# Antibody contacts with Tom20

The target was the mitochondrial import receptor subunit Tom20 from leotiomyceta.

Target sequence: MSQVAKGEALCADGSSNVDAALAFYKALKVYPQPKDLIAIYDRTVPKDVIEILAEMIALDSSLKLGSAASDAGMDSQNVE

Starting antibody Fv, with heavy (HC) and light (LC) chains each numbered sequentially: VH: QVQLKQSDAELVKPGASVKISCKASGYTSTYAFTHWVKQKPEQGLDWIGYISMYSGVAKYNEKFKDKVTLTADKSSSTASMHLNSLTSEDSAVYFCKRLEASDEYWGQGTTLTVSS VL: DILMTQSHKFMSTSVGDRVSITCKASQDISDSVAWYQQKPGRSPKVLIYSASTRYTGVPDRFTGSGSGTDFTLTISNVQSEDLTDYFCQQGYSYPFTFGVGTKLELK

The two are predicted to dock like this:
């Protein structure tokens, strides 16, 4: 959850959408139920940051292995 | 279900400051965002900004950055908006909106009238 | 700032009709648009988010469509309670701007 707060701060700062997306991405990799966190991000994080996050997720097959949660939305290029 | 209750309407003089509160009641999530919206009859809706109820991080629309300060009190589930140096341009209805995952809740609105 | 243009401030219709309210973004915003209904003296109510996803409890006569720059809220079988104001809002990037609104009136 500390990476979530970092992502929120980087989003609000606005200097780098990539750094904000990276912080949210790091939170997803360690969160026990990443599907729940993705649902929150989808409604709360600006779409331009979400698009970057979705690309990071799409490129990282380890997220499926590390998450334990099974969800078709986790494997898409979209964050949903 | 969550309900949002905003503080009562205010009538204030130019140059004063005001605080508008937005209290959530019911079963609330710890991870939530409170957005604030200004509405003048002919101008429609302006997004003021938000505050994270979790981290306390706030983001302001640049046009309100010097006018508005947002705060959050997690223990009471209350977000507040402080408006400073009031002018007649600040007369409006102000709404809070709380986002929790896929759920969206609105306060009833607070009418602010700035009159000499 | 992303400008959200609702080209018709007023639209006239009859109960039972089908009406479409449009919103155009000044840049590509993907599907990041929400539609709001607002009755006089009340707070806005979300109808549609992510361009086409109906919010919980919203009647299926409300449908959203579009992506990129051109978005539409369609109300089929218009009811008397639907004769009110509708706003679009983008959530693509800060600040999250609204359209000026479209008032749906009885013909």
């Amino acid at each position: 959850m500390s990476q979530v707060a970092k992502g929120e701060a980087l989003c609000a700062d606005g200097s780098s959408n990539v750094d904000a997306a990276l912080a949210f991405y790091k939170a997803l990799k360690v969160y026990p139920q990443p599907k729940d966190l993705i649902a929150i991000y989808d409604r709360t994080v600006p779409k331009d940051v979400i698009e970057i996050l979705a690309e990071m997720i799409a490129l990282d097959s380890s997220l499926k292995l590390g998450s334990a949660a099974s969800d078709a939305g986790m494997d898409s290029q979209n964050v949903e | 279900q969550v309900q949002l209750k905003q503080s009562d309407a205010e009538l204030v003089k130019p140059g004063a400051s005001v605080k508008i509160s937005c209290k959530a009641s019911g079963y609330t999530s710890t991870y939530a965002f409170t957005h604030w919206v200004k509405q003048k009859p002919e101008q429609g809706l302006d997004w003021i900004g938000y505050i994270s109820m979790y981290s306390g991080v706030a983001k302001y629309n640049e046009k309100f950055k010097d006018k508005v300060t947002l705060t959050a009190d997690k223990s009471s589930s209350t977000a507040s908006m402080h408006l400073n140096s009031l002018t007649s341009e600040d007369s409006a209805v102000y709404f809070c909106k709380r986002l929790e995952a896929s759920d969206e809740y609105w306060g009833q609105g607070t009418t602010l009238t700035v009159s000499s | 700032d992303i400008l959200m243009t609702q080209s018709h401030k007023f639209m006239s219709t009859s109960v039972g009709d089908r009406v479409s309210i449009t919103c155009k973004a000044s840049q590509d915003i993907s599907d990041s648009v929400a539609w709001y209904q607002q009755k006089p003296g009340r707070s806005p109510k979300v109808l549609i988010y992510s361009a086409s996803t109906r919010y919980t409890g919203v009647p299926d006569r409300f449908t959203g469509s579009g992506s990129g720059t051109d978005f539409t809220l369609t109300i089929s079988n218009v009811q008397s309670e639907d004769l009110t104001d509708y706003f679009c809002q983008q959530g693509y990037s800060y600040p999250f701007t609204f359209g000026v609104g479209t008032k749906l009136e009885l013909k």

All structures and outcomes here were predicted computationally, and none was checked by experiment.

## Polar contacts and the aromatic residues around them

It would seem that HC S55L + LC D31L left predicted affinity far lower. HC Ser55 had hydrogen-bonded to target Glu8, and LC Asp31 had formed a salt bridge with target Lys47. Leucine could supply neither bond, and no reliable binding pose emerged. The starting design remained the reference, the best design so far and the basis for the next.

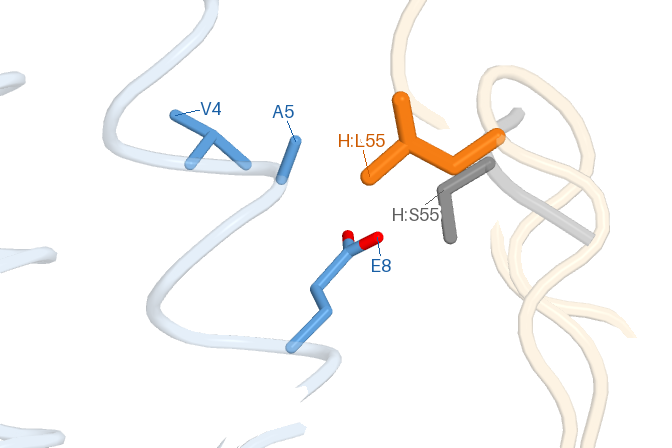
HC S55L near target Val4, Ala5 and Glu8, with the old side chain gray, the new one orange and the target blue. Dashes in these pictures mark polar contacts in a single prediction; some don't hold up in repeat predictions, and the text doesn't count them.

After HC Y31R + LC Y94T, the binder showed a predicted loss in affinity relative to the reference. HC Tyr31 had contacted target Val4, Glu8 and Ile40; arginine kept only Ile40, while adding a hydrogen bond to target Tyr31. LC Thr94 only grazed target Pro46, where tyrosine had packed. The new bond apparently did not compensate for two missing rings.

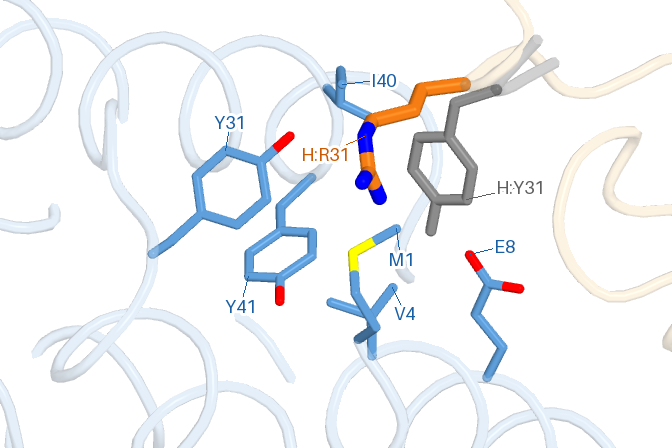
HC Y31R near target Val4, Glu8, Tyr31 and Ile40.

What LC Y92V+Y94G did was sharply reduce modelled binding. LC Tyr92 had made backbone hydrogen bonds with target Lys47 and Asp48 and also bonded to target Glu51, while LC Tyr94 lay against target Pro46. Without these large side chains, the antibody could not be placed with confidence.

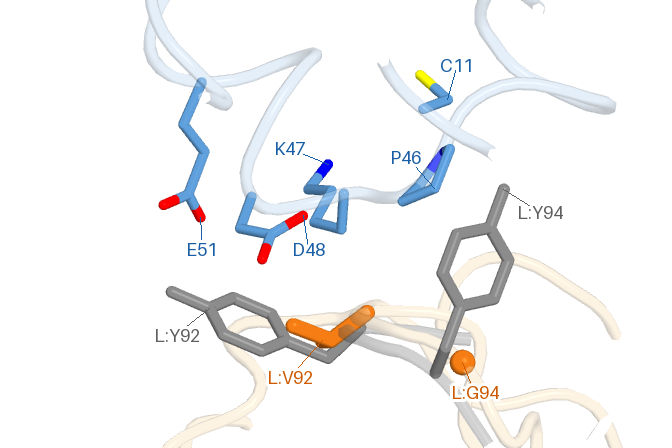
LC Y92V+Y94G near target Pro46, Lys47, Asp48 and Glu51.

Under HC L99T + LC Y92M, interaction with the target was predicted to be disfavoured. LC Met92 preserved the backbone bonds and packing at target Lys47 and Asp48 but, lacking tyrosine's ring and hydroxyl, lost target Glu51. The shorter HC Thr99 scarcely reached target Thr44. Either loss could have mattered.

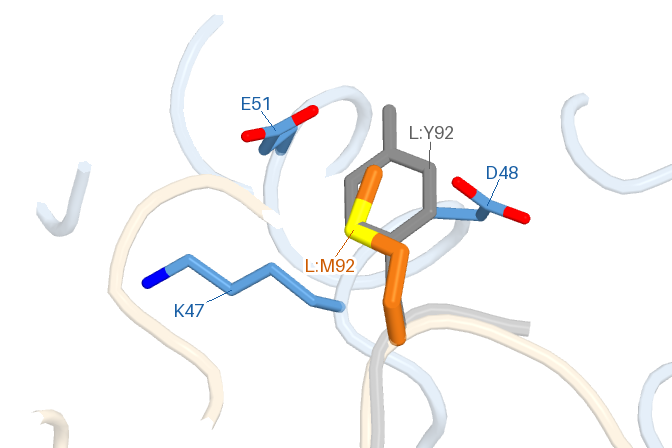
LC Y92M near target Lys47, Asp48 and Glu51.

## Around target Glu8 and Arg43

For HC F33Y + LC S93K, predicted affinity rose, and this design became the reference. HC Tyr33 kept the ring's packing on target Glu8 and Thr44, reached target Ile40 and added a hydrogen bond to Glu8. Nearby, HC Tyr31 traded its Glu8 contacts for packing on target Tyr31, and HC Tyr54 bonded to target Ser2. LC residue 93 stayed peripheral, so the added hydroxyl seemed the likelier cause, although no design isolated it.

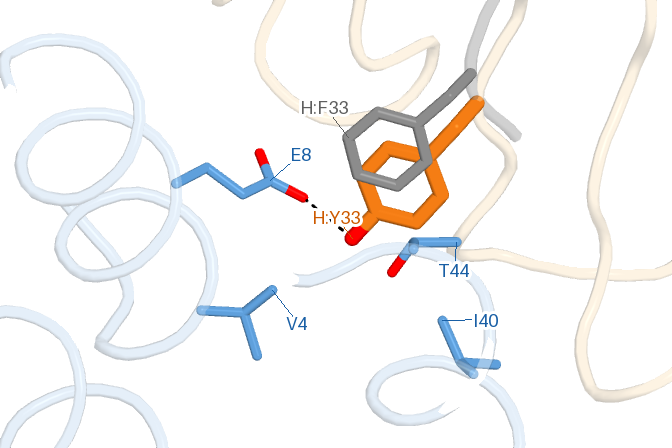
HC F33Y near target Glu8, Ile40 and Thr44.

Relative to the new reference, HC Y54W+V57D made the antibody a far poorer predicted binder, with no dependable pose. Tryptophan removed the hydroxyl available to target Ser2 and added bulk beside target Val4 and Ala5. HC Val57 had rested on target Glu8 and Ala9, where aspartate plausibly brought charge repulsion.

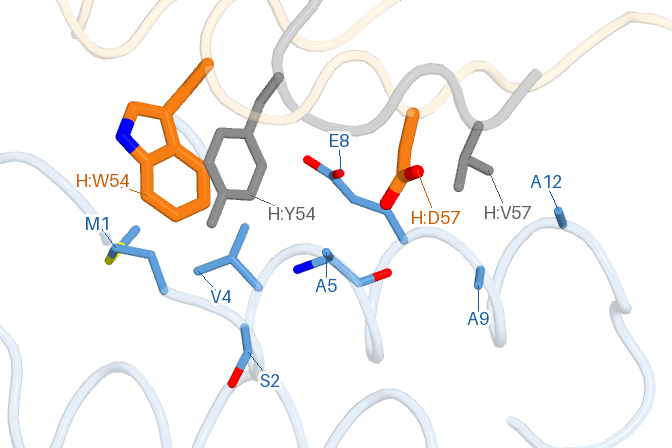
HC Y54W+V57D near target Ser2, Val4, Ala5, Glu8 and Ala9.

HC Y50T + LC Y49S appeared to leave computed affinity lower. LC Ser49 lost the packing on target Arg43, and HC Thr50 lost faint contacts with target Glu8 and Ala12. New hydrogen bonds to Arg43 from LC Tyr55 and the HC Ala101 backbone did not rescue the design, suggesting that covering this long side chain mattered too.

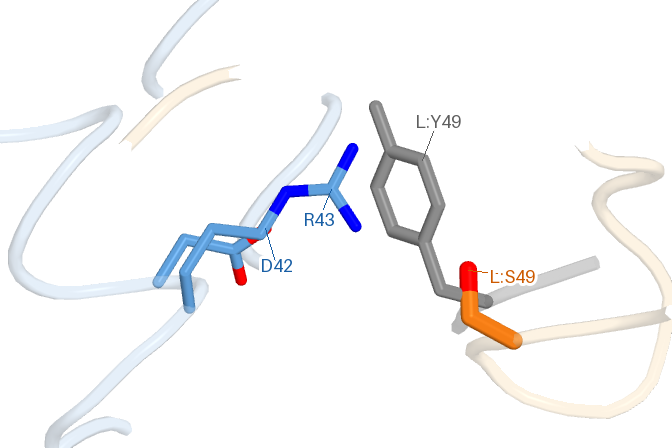
LC Y49S near target Asp42 and Arg43.

After HC L99M + LC D31F, the binder showed a large loss in predicted affinity. HC Met99 retained target Arg43 but left target Thr44, while LC Phe31 gave up the salt bridge to target Lys47. Both designs with a hydrophobic replacement for LC Asp31 fared badly, consistent with a need for its charge.

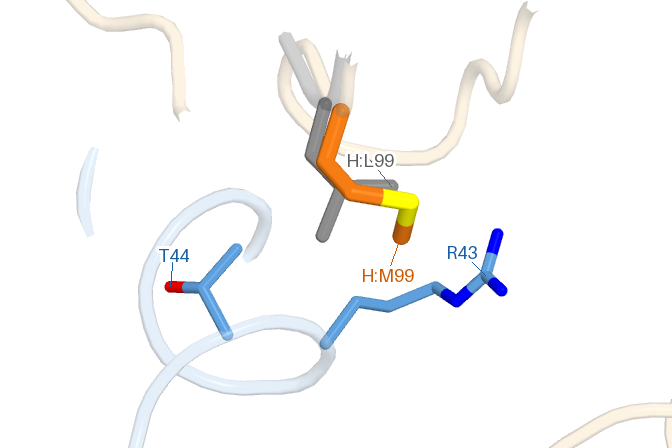
HC L99M near target Arg43 and Thr44.

What HC Y33E+A101P did was greatly weaken predicted binding, leaving the pose uncertain. Glutamate replaced a well-packed ring with a negative charge beside target Glu8. HC Ala101 had only brushed the target helix bearing Arg43, but proline may have constrained its loop.

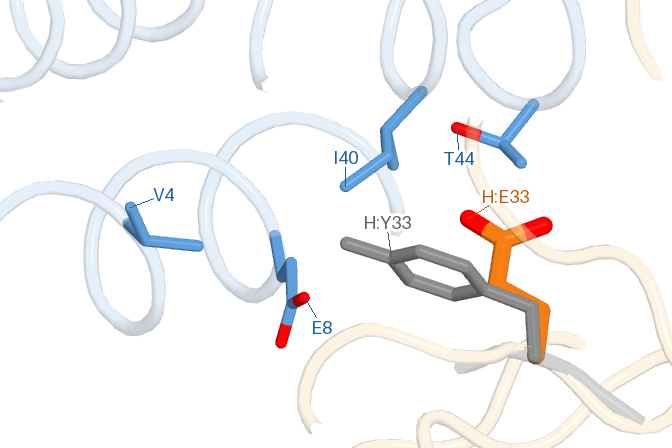
HC Y33E, overlaid on the earlier design's pose, near target Glu8, Ile40 and Thr44.

## The light-chain loop beside target Pro46 and Lys47

Under LC Y92A+F96S, the modelled interaction was strongly disfavoured, and no convincing complex emerged. The small replacements probably could not cover target Pro46, Lys47 and Asp48 as the rings had, and alanine offered no side-chain bond to target Glu51.

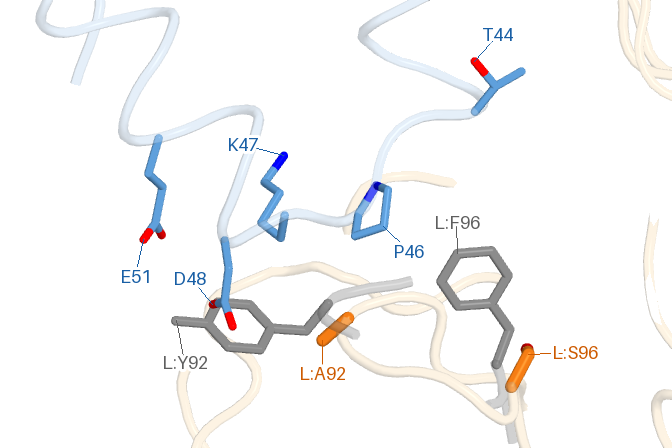
LC Y92A+F96S near target Pro46, Lys47, Asp48 and Glu51.

For HC E104W + LC Y92K, expected affinity fell steeply. Tryptophan removed the salt-bridge partner of target Arg43, and lysine put a positive charge where a ring had lain against target Lys47. With no trustworthy pose, repulsion there remained a conjecture.

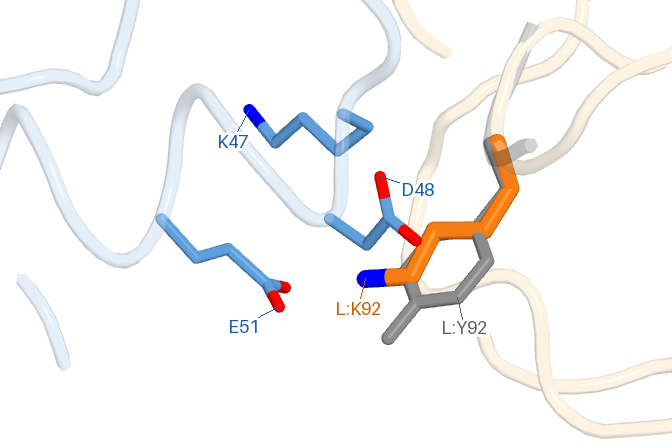
LC Y92K, overlaid on the earlier design's pose, near target Lys47, Asp48 and Glu51.

## The patch around target Val4 and the light-chain edge

Relative to the reference, HC S55T+S102T made the antibody a much poorer predicted binder. Both positions kept their hydrogen bonds, to target Glu8 and Arg43 respectively. However, the pose shifted, and HC Tyr54 lost target Ser2, Val4 and Ala5. There was probably too little room for at least one added methyl group.

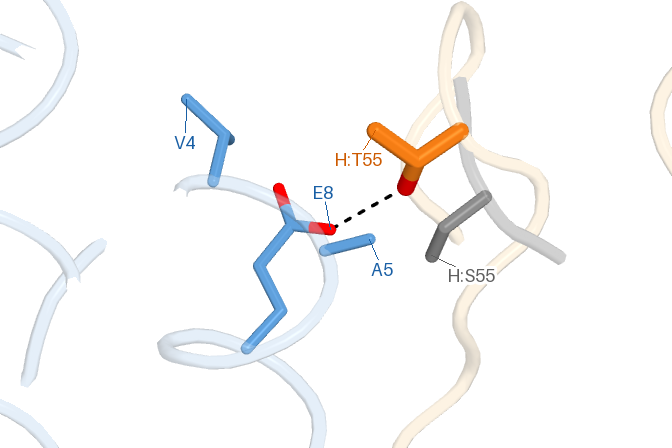
HC S55T near target Val4, Ala5 and Glu8.

It would seem that HC Y31F+A101G left predicted affinity higher, and this design became the reference. HC Phe31 packed against target Val4, Tyr31, Leu37 and Ile40, just as tyrosine had. The hydroxyl, no longer bonded to target Glu8, was plausibly dispensable in this hydrophobic patch. HC Gly101 remained marginal, and the contacts did not clearly explain the gain.

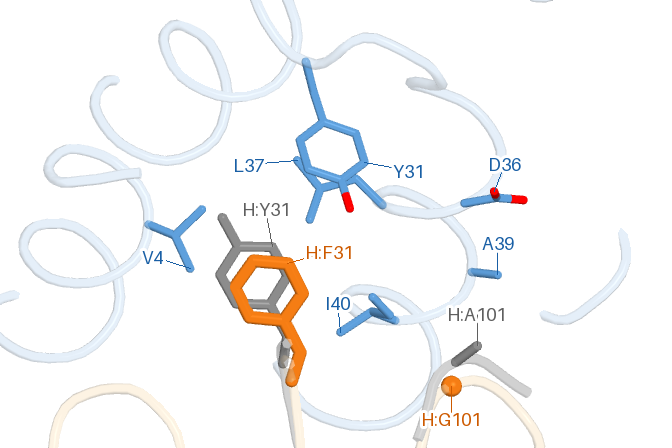
HC Y31F+A101G near target Val4, Tyr31, Leu37, Ala39 and Ile40.

After HC F31V + LC S30R, the binder showed a large computed loss in affinity. HC Val31 reached only target Ile40, leaving the rest of the patch. LC Arg30 exchanged packing on target Lys47 for a salt bridge with target Glu51, while LC Tyr92 lost its hydrogen bond to that glutamate. The new charge pair apparently could not offset these losses.

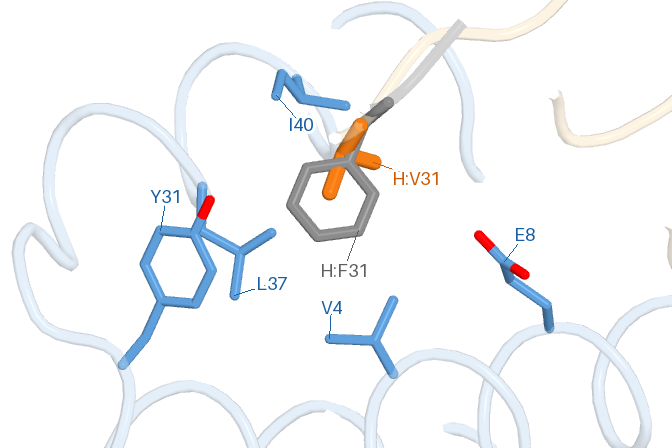
HC F31V near target Val4, Tyr31, Leu37 and Ile40.

What HC M53A + LC Y49I did was boost predicted binding, and both substitutions entered the reference. HC residue 53 had no lasting target contact before or after. In the framework, LC Ile49 preserved the packing on target Arg43 that serine had lost, so that contact did not require a ring. The contacts left the improvement itself unexplained.

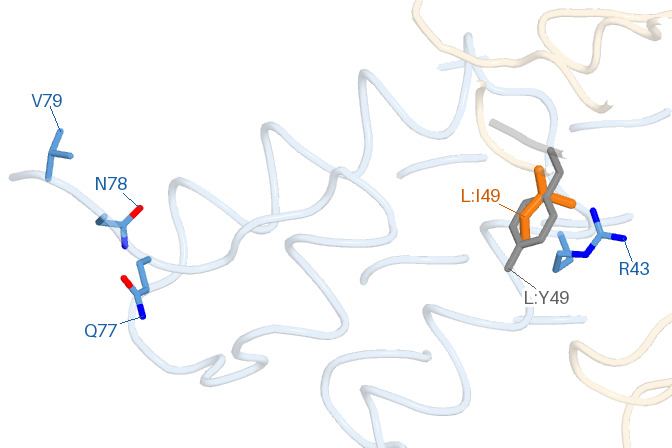
LC Y49I near target Arg43, Gln77, Asn78 and Val79.

Under HC Y54F + LC S32L, interaction was predicted to be heavily disfavoured, with no settled pose. Phenylalanine lacked the hydroxyl for bonding to target Ser2, and leucine may have crowded target Lys47 where serine had fitted.

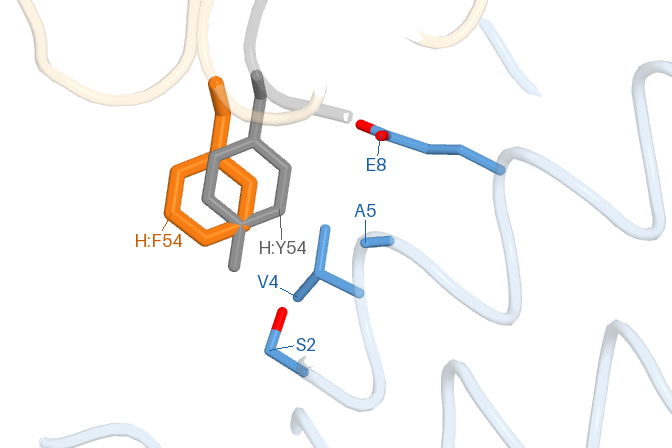
HC Y54F near target Ser2, Val4, Ala5 and Glu8.

## The whole interface

The best design carried HC Y31F+F33Y+M53A+A101G and LC Y49I+S93K, and was predicted to bind far better than the start, with a confidently modelled interface.

Final sequence: VH: QVQLKQSDAELVKPGASVKISCKASGYTSTFAYTHWVKQKPEQGLDWIGYISAYSGVAKYNEKFKDKVTLTADKSSSTASMHLNSLTSEDSAVYFCKRLEGSDEYWGQGTTLTVSS VL: DILMTQSHKFMSTSVGDRVSITCKASQDISDSVAWYQQKPGRSPKVLIISASTRYTGVPDRFTGSGSGTDFTLTISNVQSEDLTDYFCQQGYKYPFTFGVGTKLELK

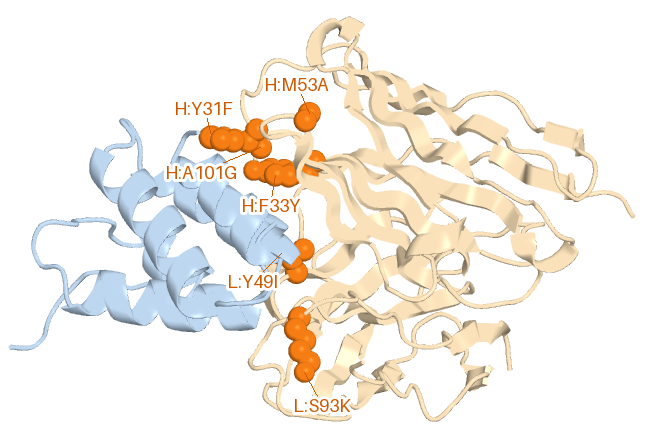
The final complex, with the target pale blue, the binder pale orange and the substituted side chains as orange spheres.

Because substitutions came in pairs, preferences at single positions remained inferences. On the heavy chain, the predictions favoured HC Phe31 on the target's hydrophobic patch, HC Tyr54 beside target Ser2, and hydroxyl donors around target Glu8 from HC Tyr33, Ser52 and Ser55. They favoured acidic partners for the target's basic residues: HC Glu104 for Arg43, supported by nonpolar packing from HC Leu99 and LC Ile49, and LC Asp31 for Lys47. The rings of LC Tyr92, Tyr94 and Phe96 suited the target stretch from Pro46 to Glu51.

The predictions argued against placing acids beside target Glu8, removing either salt bridge, replacing the rings at HC 31 and 33 or LC 92, 94 and 96 with nonaromatic side chains, and enlarging the serines at HC 55 and 102 or LC 30 and 32.